Nanobody Variants Against a Staphylococcal TetR-like Protein

The target is a TetR-like C-terminal domain-containing protein from Staphylococcus saprophyticus.

Target sequence: MLNVEVFQQFFEALEPYSETIRLLLGHNGDSSFEMKIKNEIGKRFINLGELHHVSKVREDLVKEYLYVILIKTFQYWSANKDSIDVREVASTMRDIQLKGIRKTIGL

Starting nanobody, numbered sequentially: QVQLVESGGGLVQAGGSLRLSCAASGSVDSILAMGWYRQAPGKQRELVAAILLDTTPNYADSVKGRFTLSRDNAKNTVYLQMNSLKPEDTAVYYCNVYVRGQYWGQGTQVTVSS

Here is the predicted structure of the unmutated complex.
């Protein structure tokens, strides 16, 4: 679930579509697409069918946070892919999720 | 698990047409991307055409205007209509589906003779 390869494979699979995603999520975009990809991210990264002990509100908050983090990080990497290794991106994201921001940067 | 059934390749003269088909079955409710890649001898595998969720198809520049990808959403099947074929289109064409990882078809040979 939270291993580097899951993040890396997800980003690599989306990379050919980076311009399409930017347009669909932009000012004149398609809110239906945003809801769909948010749900697909939740299915792949949270195992939401296994969250039997959380409220609906908490589940929705986690989906919103993960969606924003993944999409914005993807867009940043995609725009800089010649200089940023997707493995570094994936390992940094995993580390933040497992041990928090402070420990990830040595604090 | 996802199973892919490919069909439609073959030998055709330049200027001709072929239609490829790829049907995905199994855990198909979670397909994020579906489409076709190709690989010519001595070259890297390249994207030809694919659909992300329900969006408009994305095409390689070399095939725009000649190839059309369409999908039957109810059957999780994509069709690649290849018109105005050129010898440069000769390759093995692979169906590709991304779910939680990538799944690849066995490939179908397309040969375009001059």
């Amino acid at each position: 679930m939270l291993n580097v390869e899951v993040f890396q494979q997800f980003f690599e699979a989306l990379e050919p579509y980076s311009e399409t995603i930017r347009l669909l999520l932009g000012h004149n975009g398609d809110s239906s697409f945003e809801m769909k990809i948010k749900n697909e991210i939740g299915k792949r990264f949270i195992n939401l069918g296994e969250l039997h002990h959380v409220s609906k509100v908490r589940e929705d908050l986690v989906k919103e946070y993960l969606y924003v983090i993944l999409i914005k990080t993807f867009q940043y990497w995609s725009a800089n892919k010649d200089s940023i290794d997707v493995r570094e991106v994936a390992s940094t994201m995993r580390d933040i999720q497992l041990k928090g921001i402070r420990k990830t940067i040595g604090l | 698990q996802v199973q892919l059934v490919e069909s439609g390749g073959g030998l055709v003269q330049a200027g001709g047409s072929l239609r490829l088909s790829c049907a995905a079955s199994g855990s198909v409710d979670s397909i994020l991307a579906m489409g076709w890649y190709r690989q010519a001898p001595g070259k890297q595998r390249e994207l030809v055409a694919a659909i992300l969720l329900d969006t408009t198809p994305n095409y390689a520049d070399s095939v725009k205007g000649r190839f059309t990808l369409s999908r039957d959403n109810a059957k999780n099947t994509v069709y690649l209509q290849m018109n105005s074929l050129k010898p440069e289109d000769t390759a093995v064409y692979y169906c590709n589906v991304y779910v939680r990882g990538q799944y690849w078809g066995q490939g179908t040979q397309v040969t375009v003779s001059s």

All structures and binding effects here are computed, and none is measured.

Q: In the starting design, the first parent, CDR2 Asp54 forms a salt bridge with target Lys36, and Thr55 rests on target Leu24 and Phe33. True or false: Asp54Glu with Thr55Ser is predicted to favor binding.

A: False; predicted binding is about the same, and the parent stays. Glu54 touches Lys36 without the salt bridge, and Ser55 keeps threonine's partners. Both positions seem to tolerate a close relative.

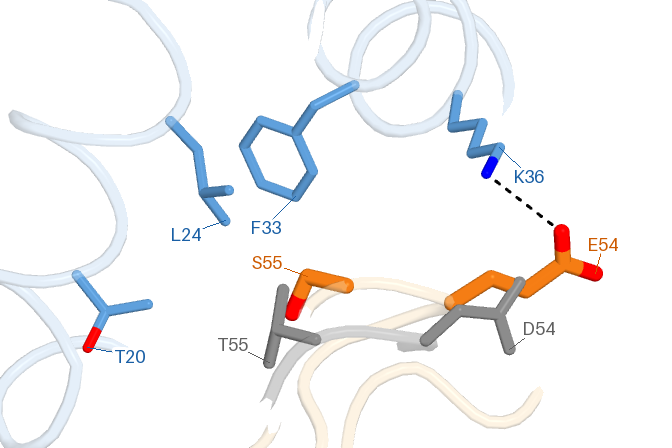
Asp54Glu and Thr55Ser near target Leu24, Phe33 and Lys36, with old side chains gray, new ones orange and target residues blue. Only one of the repeated predictions is pictured each time, with dashes for its possible hydrogen bonds; the discussion ignores those that don't recur across predictions.

Q: In CDR3, Arg100 grazes target Lys43 and Arg44, while Gln102 has no lasting contact. Say what Arg100Lys with Gln102Arg does to the modelled interaction.

A: It tightens it, and this variant becomes the parent. Lys100 stays peripheral, but Arg102 hydrogen-bonds to the backbone of target Ala13. Arginine's reach may explain the gain, though neither substitution is tried alone.

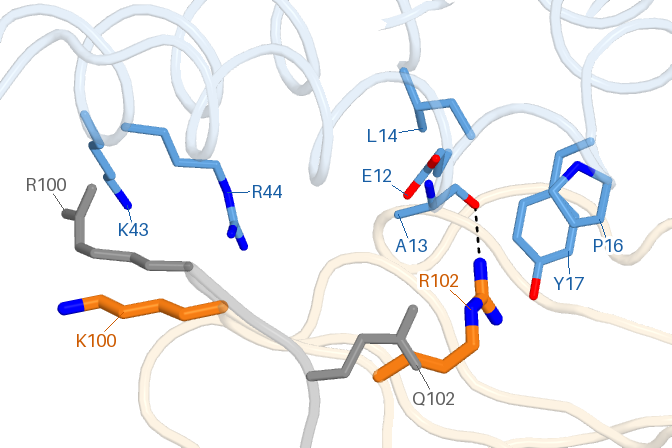
Arg100Lys and Gln102Arg with target Ala13, Lys43 and Arg44.

Q: CDR2 Leu53 lies against target Phe33, Lys36, Ile37 and Glu40. Does Leu53Tyr reduce predicted binding?

A: Yes, sharply, so the parent stays. No reliable bound arrangement emerges. A rigid phenol ring may not fit the space that leucine fills.

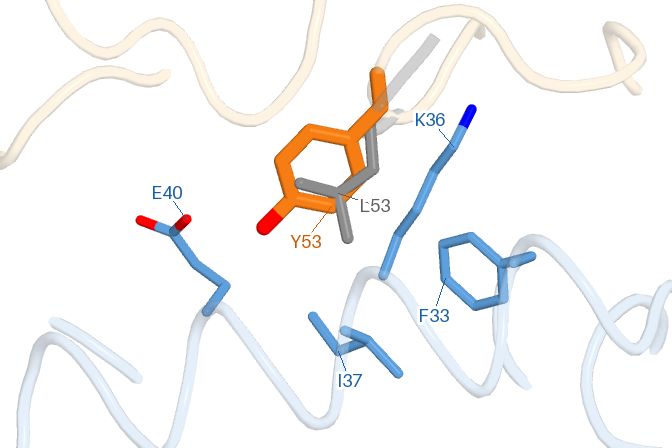
Leu53Tyr with target Phe33, Lys36, Ile37 and Glu40.

Q: CDR1 Ser30 hydrogen-bonds to target Glu40 and, through its backbone, to target Arg44. True or false: Ser30Ala is expected to favor binding.

A: False; it is expected to disfavor binding and is dropped. The backbone bond survives, but alanine has no hydroxyl to offer Glu40, which is the likely cost.

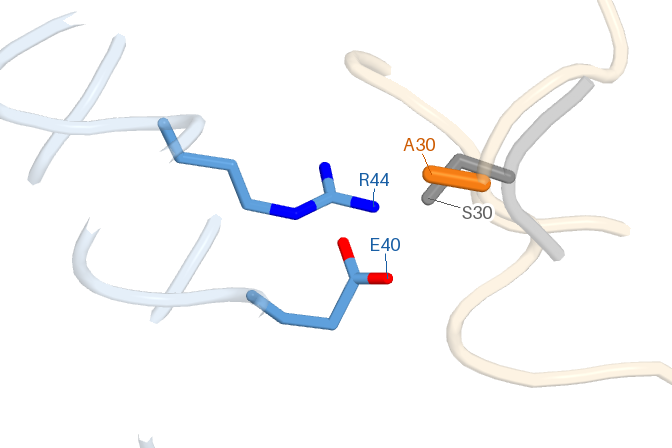
Ser30Ala beside target Glu40 and Arg44.

Q: CDR2 Ala50 touches target Tyr17, and Arg102 bonds to the backbone of target Ala13. Say what Ala50Ser with Arg102Tyr does to the computed interaction.

A: It loosens it, and the parent stays. Ser50 hydrogen-bonds to Tyr17, while Tyr102 keeps the Ala13 bond and meets target Gln9. Elsewhere, binder Ala33 loses Tyr17 and binder Leu32 changes partners. This variant cannot show which substitution is responsible.

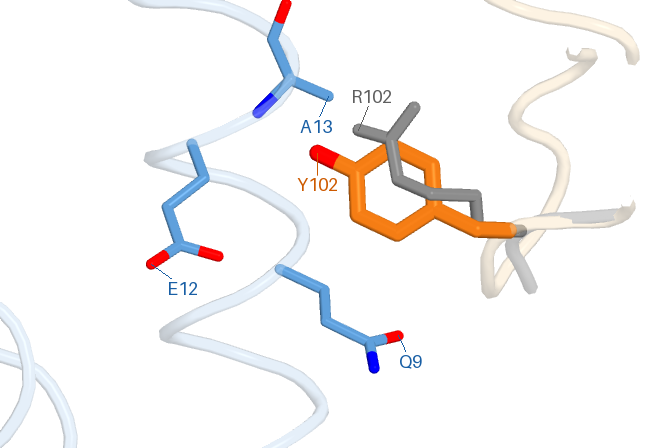
Arg102Tyr near target Gln9, Glu12 and Ala13, with the old binder overlaid on the new pose.

Q: Binder Leu53 sits against target Phe33, Lys36, Ile37 and Glu40. Does Leu53Asn reduce modelled binding?

A: Yes, greatly, and it is discarded. The complex has no dependable placement. Asparagine is near leucine in size but polar, so together with the tyrosine result this suggests that both shape and hydrophobicity matter here.

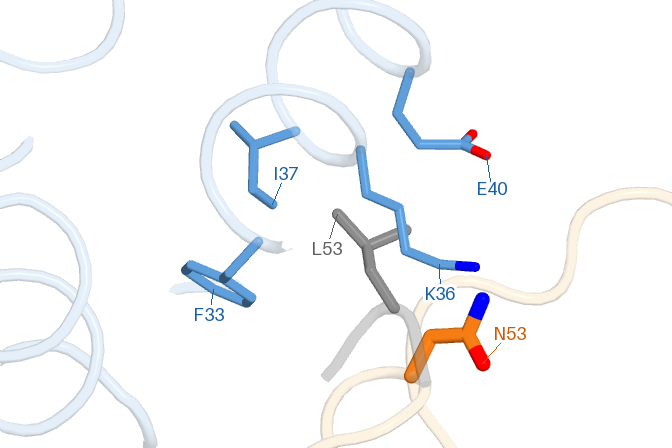
Leu53Asn with target Phe33, Lys36, Ile37 and Glu40.

Q: CDR2 Asn58 hydrogen-bonds to target Thr20, and the backbone of CDR3 Val99 bonds to target Arg44. True or false: Asn58Leu with Val99Ala is predicted to favor binding.

A: False; it is predicted to disfavor binding, and the parent stays. Leu58 trades the hydrogen bond for packing against target Tyr17 and Thr20, and Ala99 keeps its backbone bond. Binder Ser30 loses target Glu40, and binder Thr55 and Thr56 lose contacts with target Asp30. Either substitution could be behind this.

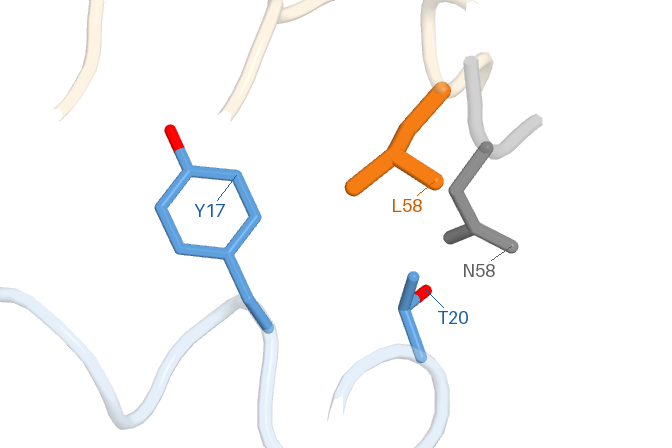
Asn58Leu beside target Tyr17 and Thr20.

Q: CDR1 Leu32 touches target Leu14, and CDR2 Thr56 hydrogen-bonds to target Asp30. Say what Leu32Val with Thr56His does to the predicted interaction.

A: It loosens it, so neither is kept. His56 preserves the Asp30 bonds, but Val32 meets target Glu40 instead of Leu14, and binder Ser30 loses its Glu40 bond. Valine may be too short, although histidine's part is not separated.

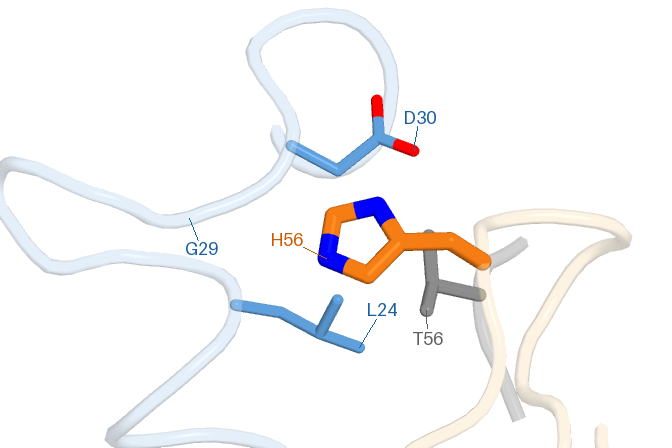
Thr56His near target Leu24, Gly29 and Asp30.

Q: In the current parent, the backbone of binder Asp54 hydrogen-bonds to target Lys36. Does Asp54Phe reduce computed binding?

A: Yes, heavily, and the parent stays. No trustworthy pose is found. Since glutamate was tolerated earlier, this spot near a lysine probably suits an acid better than a bulky nonpolar ring.

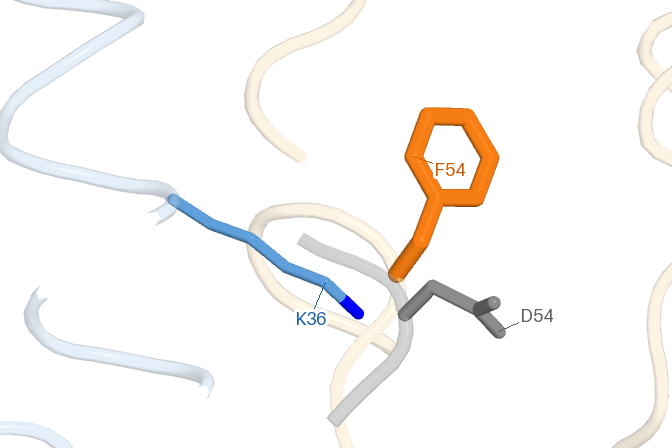
Asp54Phe beside target Lys36.

Q: In CDR3, Asn96 only brushes target Tyr17, and Tyr98 leans on target Ala13. True or false: Asn96Arg with Tyr98His is expected to favor binding.

A: False; it is expected to disfavor binding and is set aside. Arg96 just reaches target Pro16, and His98 still touches Ala13. Such similar contacts do not explain the decline.

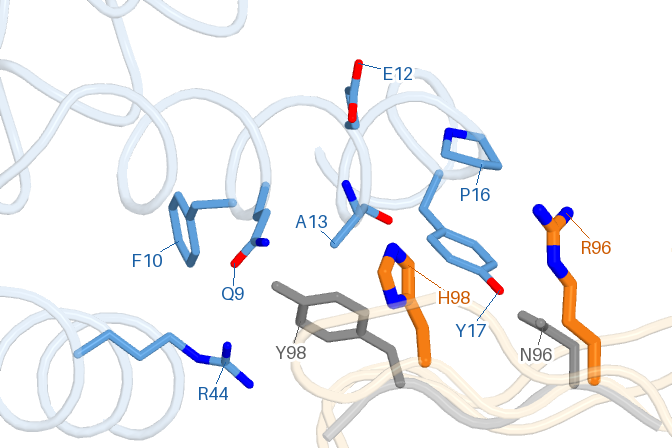
Asn96Arg and Tyr98His near target Ala13, Pro16 and Tyr17.

Q: Binder Leu32 contacts target Leu14. Say what Leu32His does to the modelled interaction.

A: It loosens it drastically, and the parent stays. The variant has no convincing bound position. A polar ring is probably a poor match for this hydrophobic neighbor.

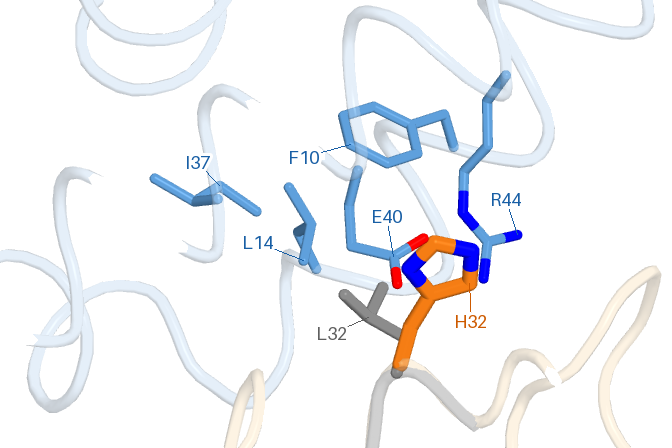
Leu32His near target Phe10, Leu14 and Ile37, with the variant overlaid on the earlier design's pose.

Q: Binder Ser30 bonds to target Glu40 and Arg44, and binder Thr55 touches target Asp30 and Phe33. Does Ser30Phe with Thr55Ala reduce predicted binding?

A: Yes, it reduces it, and neither is kept. Phe30 loses both bonds and merely skims target Lys43, while Ala55 retains only Phe33. The missing hydroxyl at position 30 fits the Ser30Ala result, but Thr55Ala may contribute.

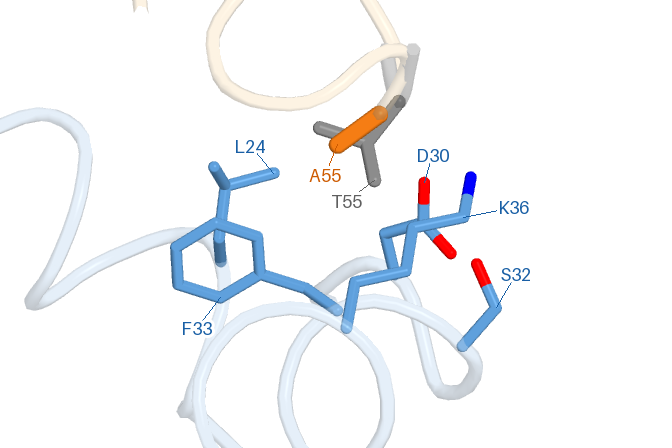
Thr55Ala near target Leu24, Asp30 and Phe33.

Q: The hydroxyl of binder Ser30 bonds to target Glu40, and its backbone to target Arg44. True or false: Ser30Glu is predicted to favor binding.

A: False; it is predicted to disfavor binding, so serine stays. Glu30 brings a negative charge close to Glu40, likely replacing a hydrogen bond with repulsion. Binder Leu32 also loses target Leu14.

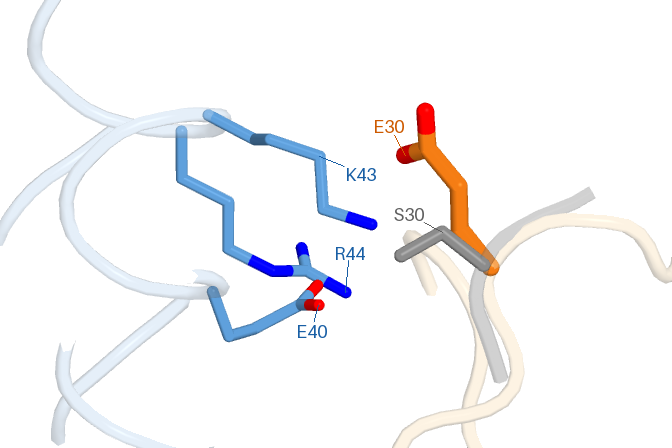
Ser30Glu with target Glu40, Lys43 and Arg44.

Q: Binder Arg102 bonds to the backbone of target Ala13. Say what Arg102Tyr alone does to the computed interaction.

A: It loosens it, and the parent stays. Tyr102 bonds to the backbone of target Glu12 instead, while binder Asp54 and Thr56 lose hydrogen bonds to target Lys36 and Asp30. The ring may seat the nanobody less well than flexible arginine does. Arg102Tyr could therefore account for the earlier decline alongside Ala50Ser.

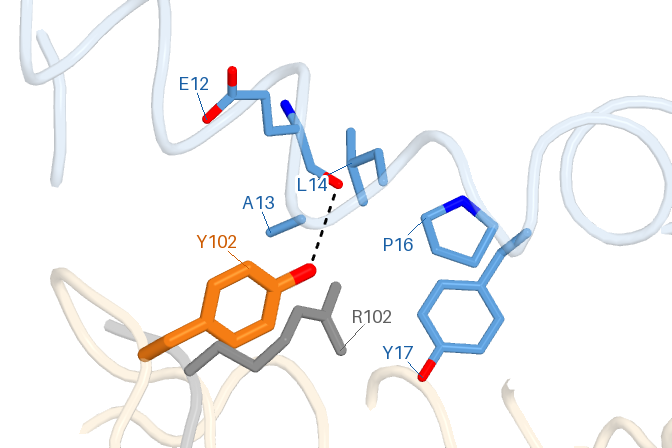
Arg102Tyr near target Glu12, Ala13 and Pro16.

Q: CDR2 Leu52 contacts target Tyr17, Ile21 and Phe33, and binder Asn58 bonds to target Thr20. Does Leu52Ile with Asn58Leu reduce predicted binding?

A: No, it increases it, and this variant becomes the parent. Ile52 keeps the same partners, and Leu58 lies against Tyr17, Thr20 and Phe33. The pose shifts: binder Leu53 gains target Phe10 and Leu14, binder Leu32 trades Leu14 for target Gln9, and binder Ser30 loses its bonds. Broader nonpolar contact probably outweighs these losses. Asn58Leu fared worse with Val99Ala, so its value may depend on its companion.

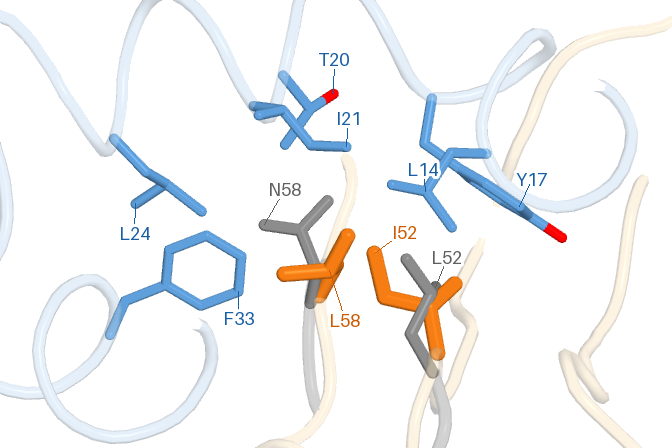
Leu52Ile and Asn58Leu near target Tyr17, Thr20, Ile21 and Phe33, with the old binder overlaid on the new pose.

Q: In this parent, binder Thr56 makes only glancing contact with target Phe33 and Lys36. True or false: Thr56Leu is expected to favor binding.

A: True; the predicted gain is large, and the substitution is kept. Leu56 settles against target Phe33, Lys36, Ile37 and Glu40. Binder Thr55 gives up the first three and hydrogen-bonds to Glu40, while binder Ala33 regains target Tyr17. Leucine likely covers this patch, including the lysine's carbon chain, better than threonine can.

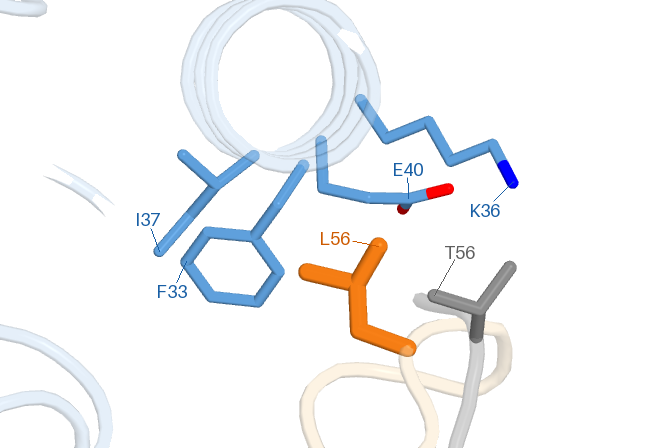
Thr56Leu with target Phe33, Lys36, Ile37 and Glu40.

The best design carries Leu52Ile, Thr56Leu, Asn58Leu, Arg100Lys and Gln102Arg. It has a confidently modelled interface and is predicted to bind far better than the start.

Final sequence: QVQLVESGGGLVQAGGSLRLSCAASGSVDSILAMGWYRQAPGKQRELVAAIILDTLPLYADSVKGRFTLSRDNAKNTVYLQMNSLKPEDTAVYYCNVYVKGRYWGQGTQVTVSS

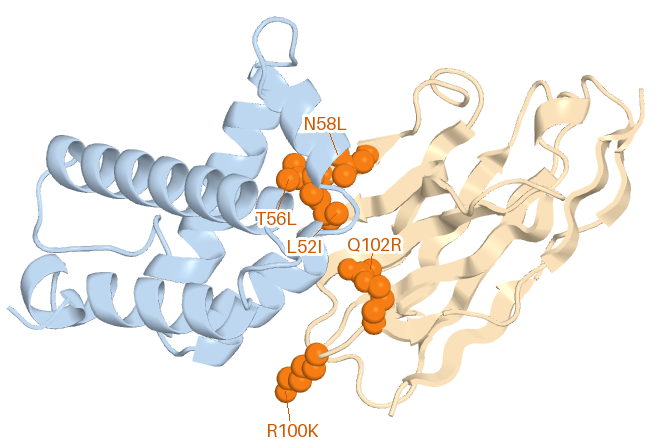
The final complex, with the target pale blue, the binder pale orange and side chains that differ from the start as orange spheres.

Against this target, the predictions favor an aliphatic CDR2. Ile52 and Leu53 cover target Leu14, with Leu53 also reaching Phe10. Leu56 covers target Phe33 and Ile37, and Leu58 spans target Tyr17, Thr20 and Phe33. Binder Ala33, Ala50, Ile52 and framework Tyr37 and Leu47 also surround Tyr17. Polar partners complete the interface: Asp54 pairs with target Arg44, Thr55 bonds to target Glu40, Tyr98 bonds to target Glu12, and Arg102 bonds to the backbone of Glu12 and Ala13. Binder Leu32 rests on target Gln9 and Ala13.

The predictions most strongly disfavor tyrosine or asparagine at binder position 53, phenylalanine at 54 and histidine at 32. They also count against tyrosine at 102 and against replacing Ser30 while it bonds to target Glu40. All of these were tried before the pose shifted, so they apply most directly to that earlier arrangement.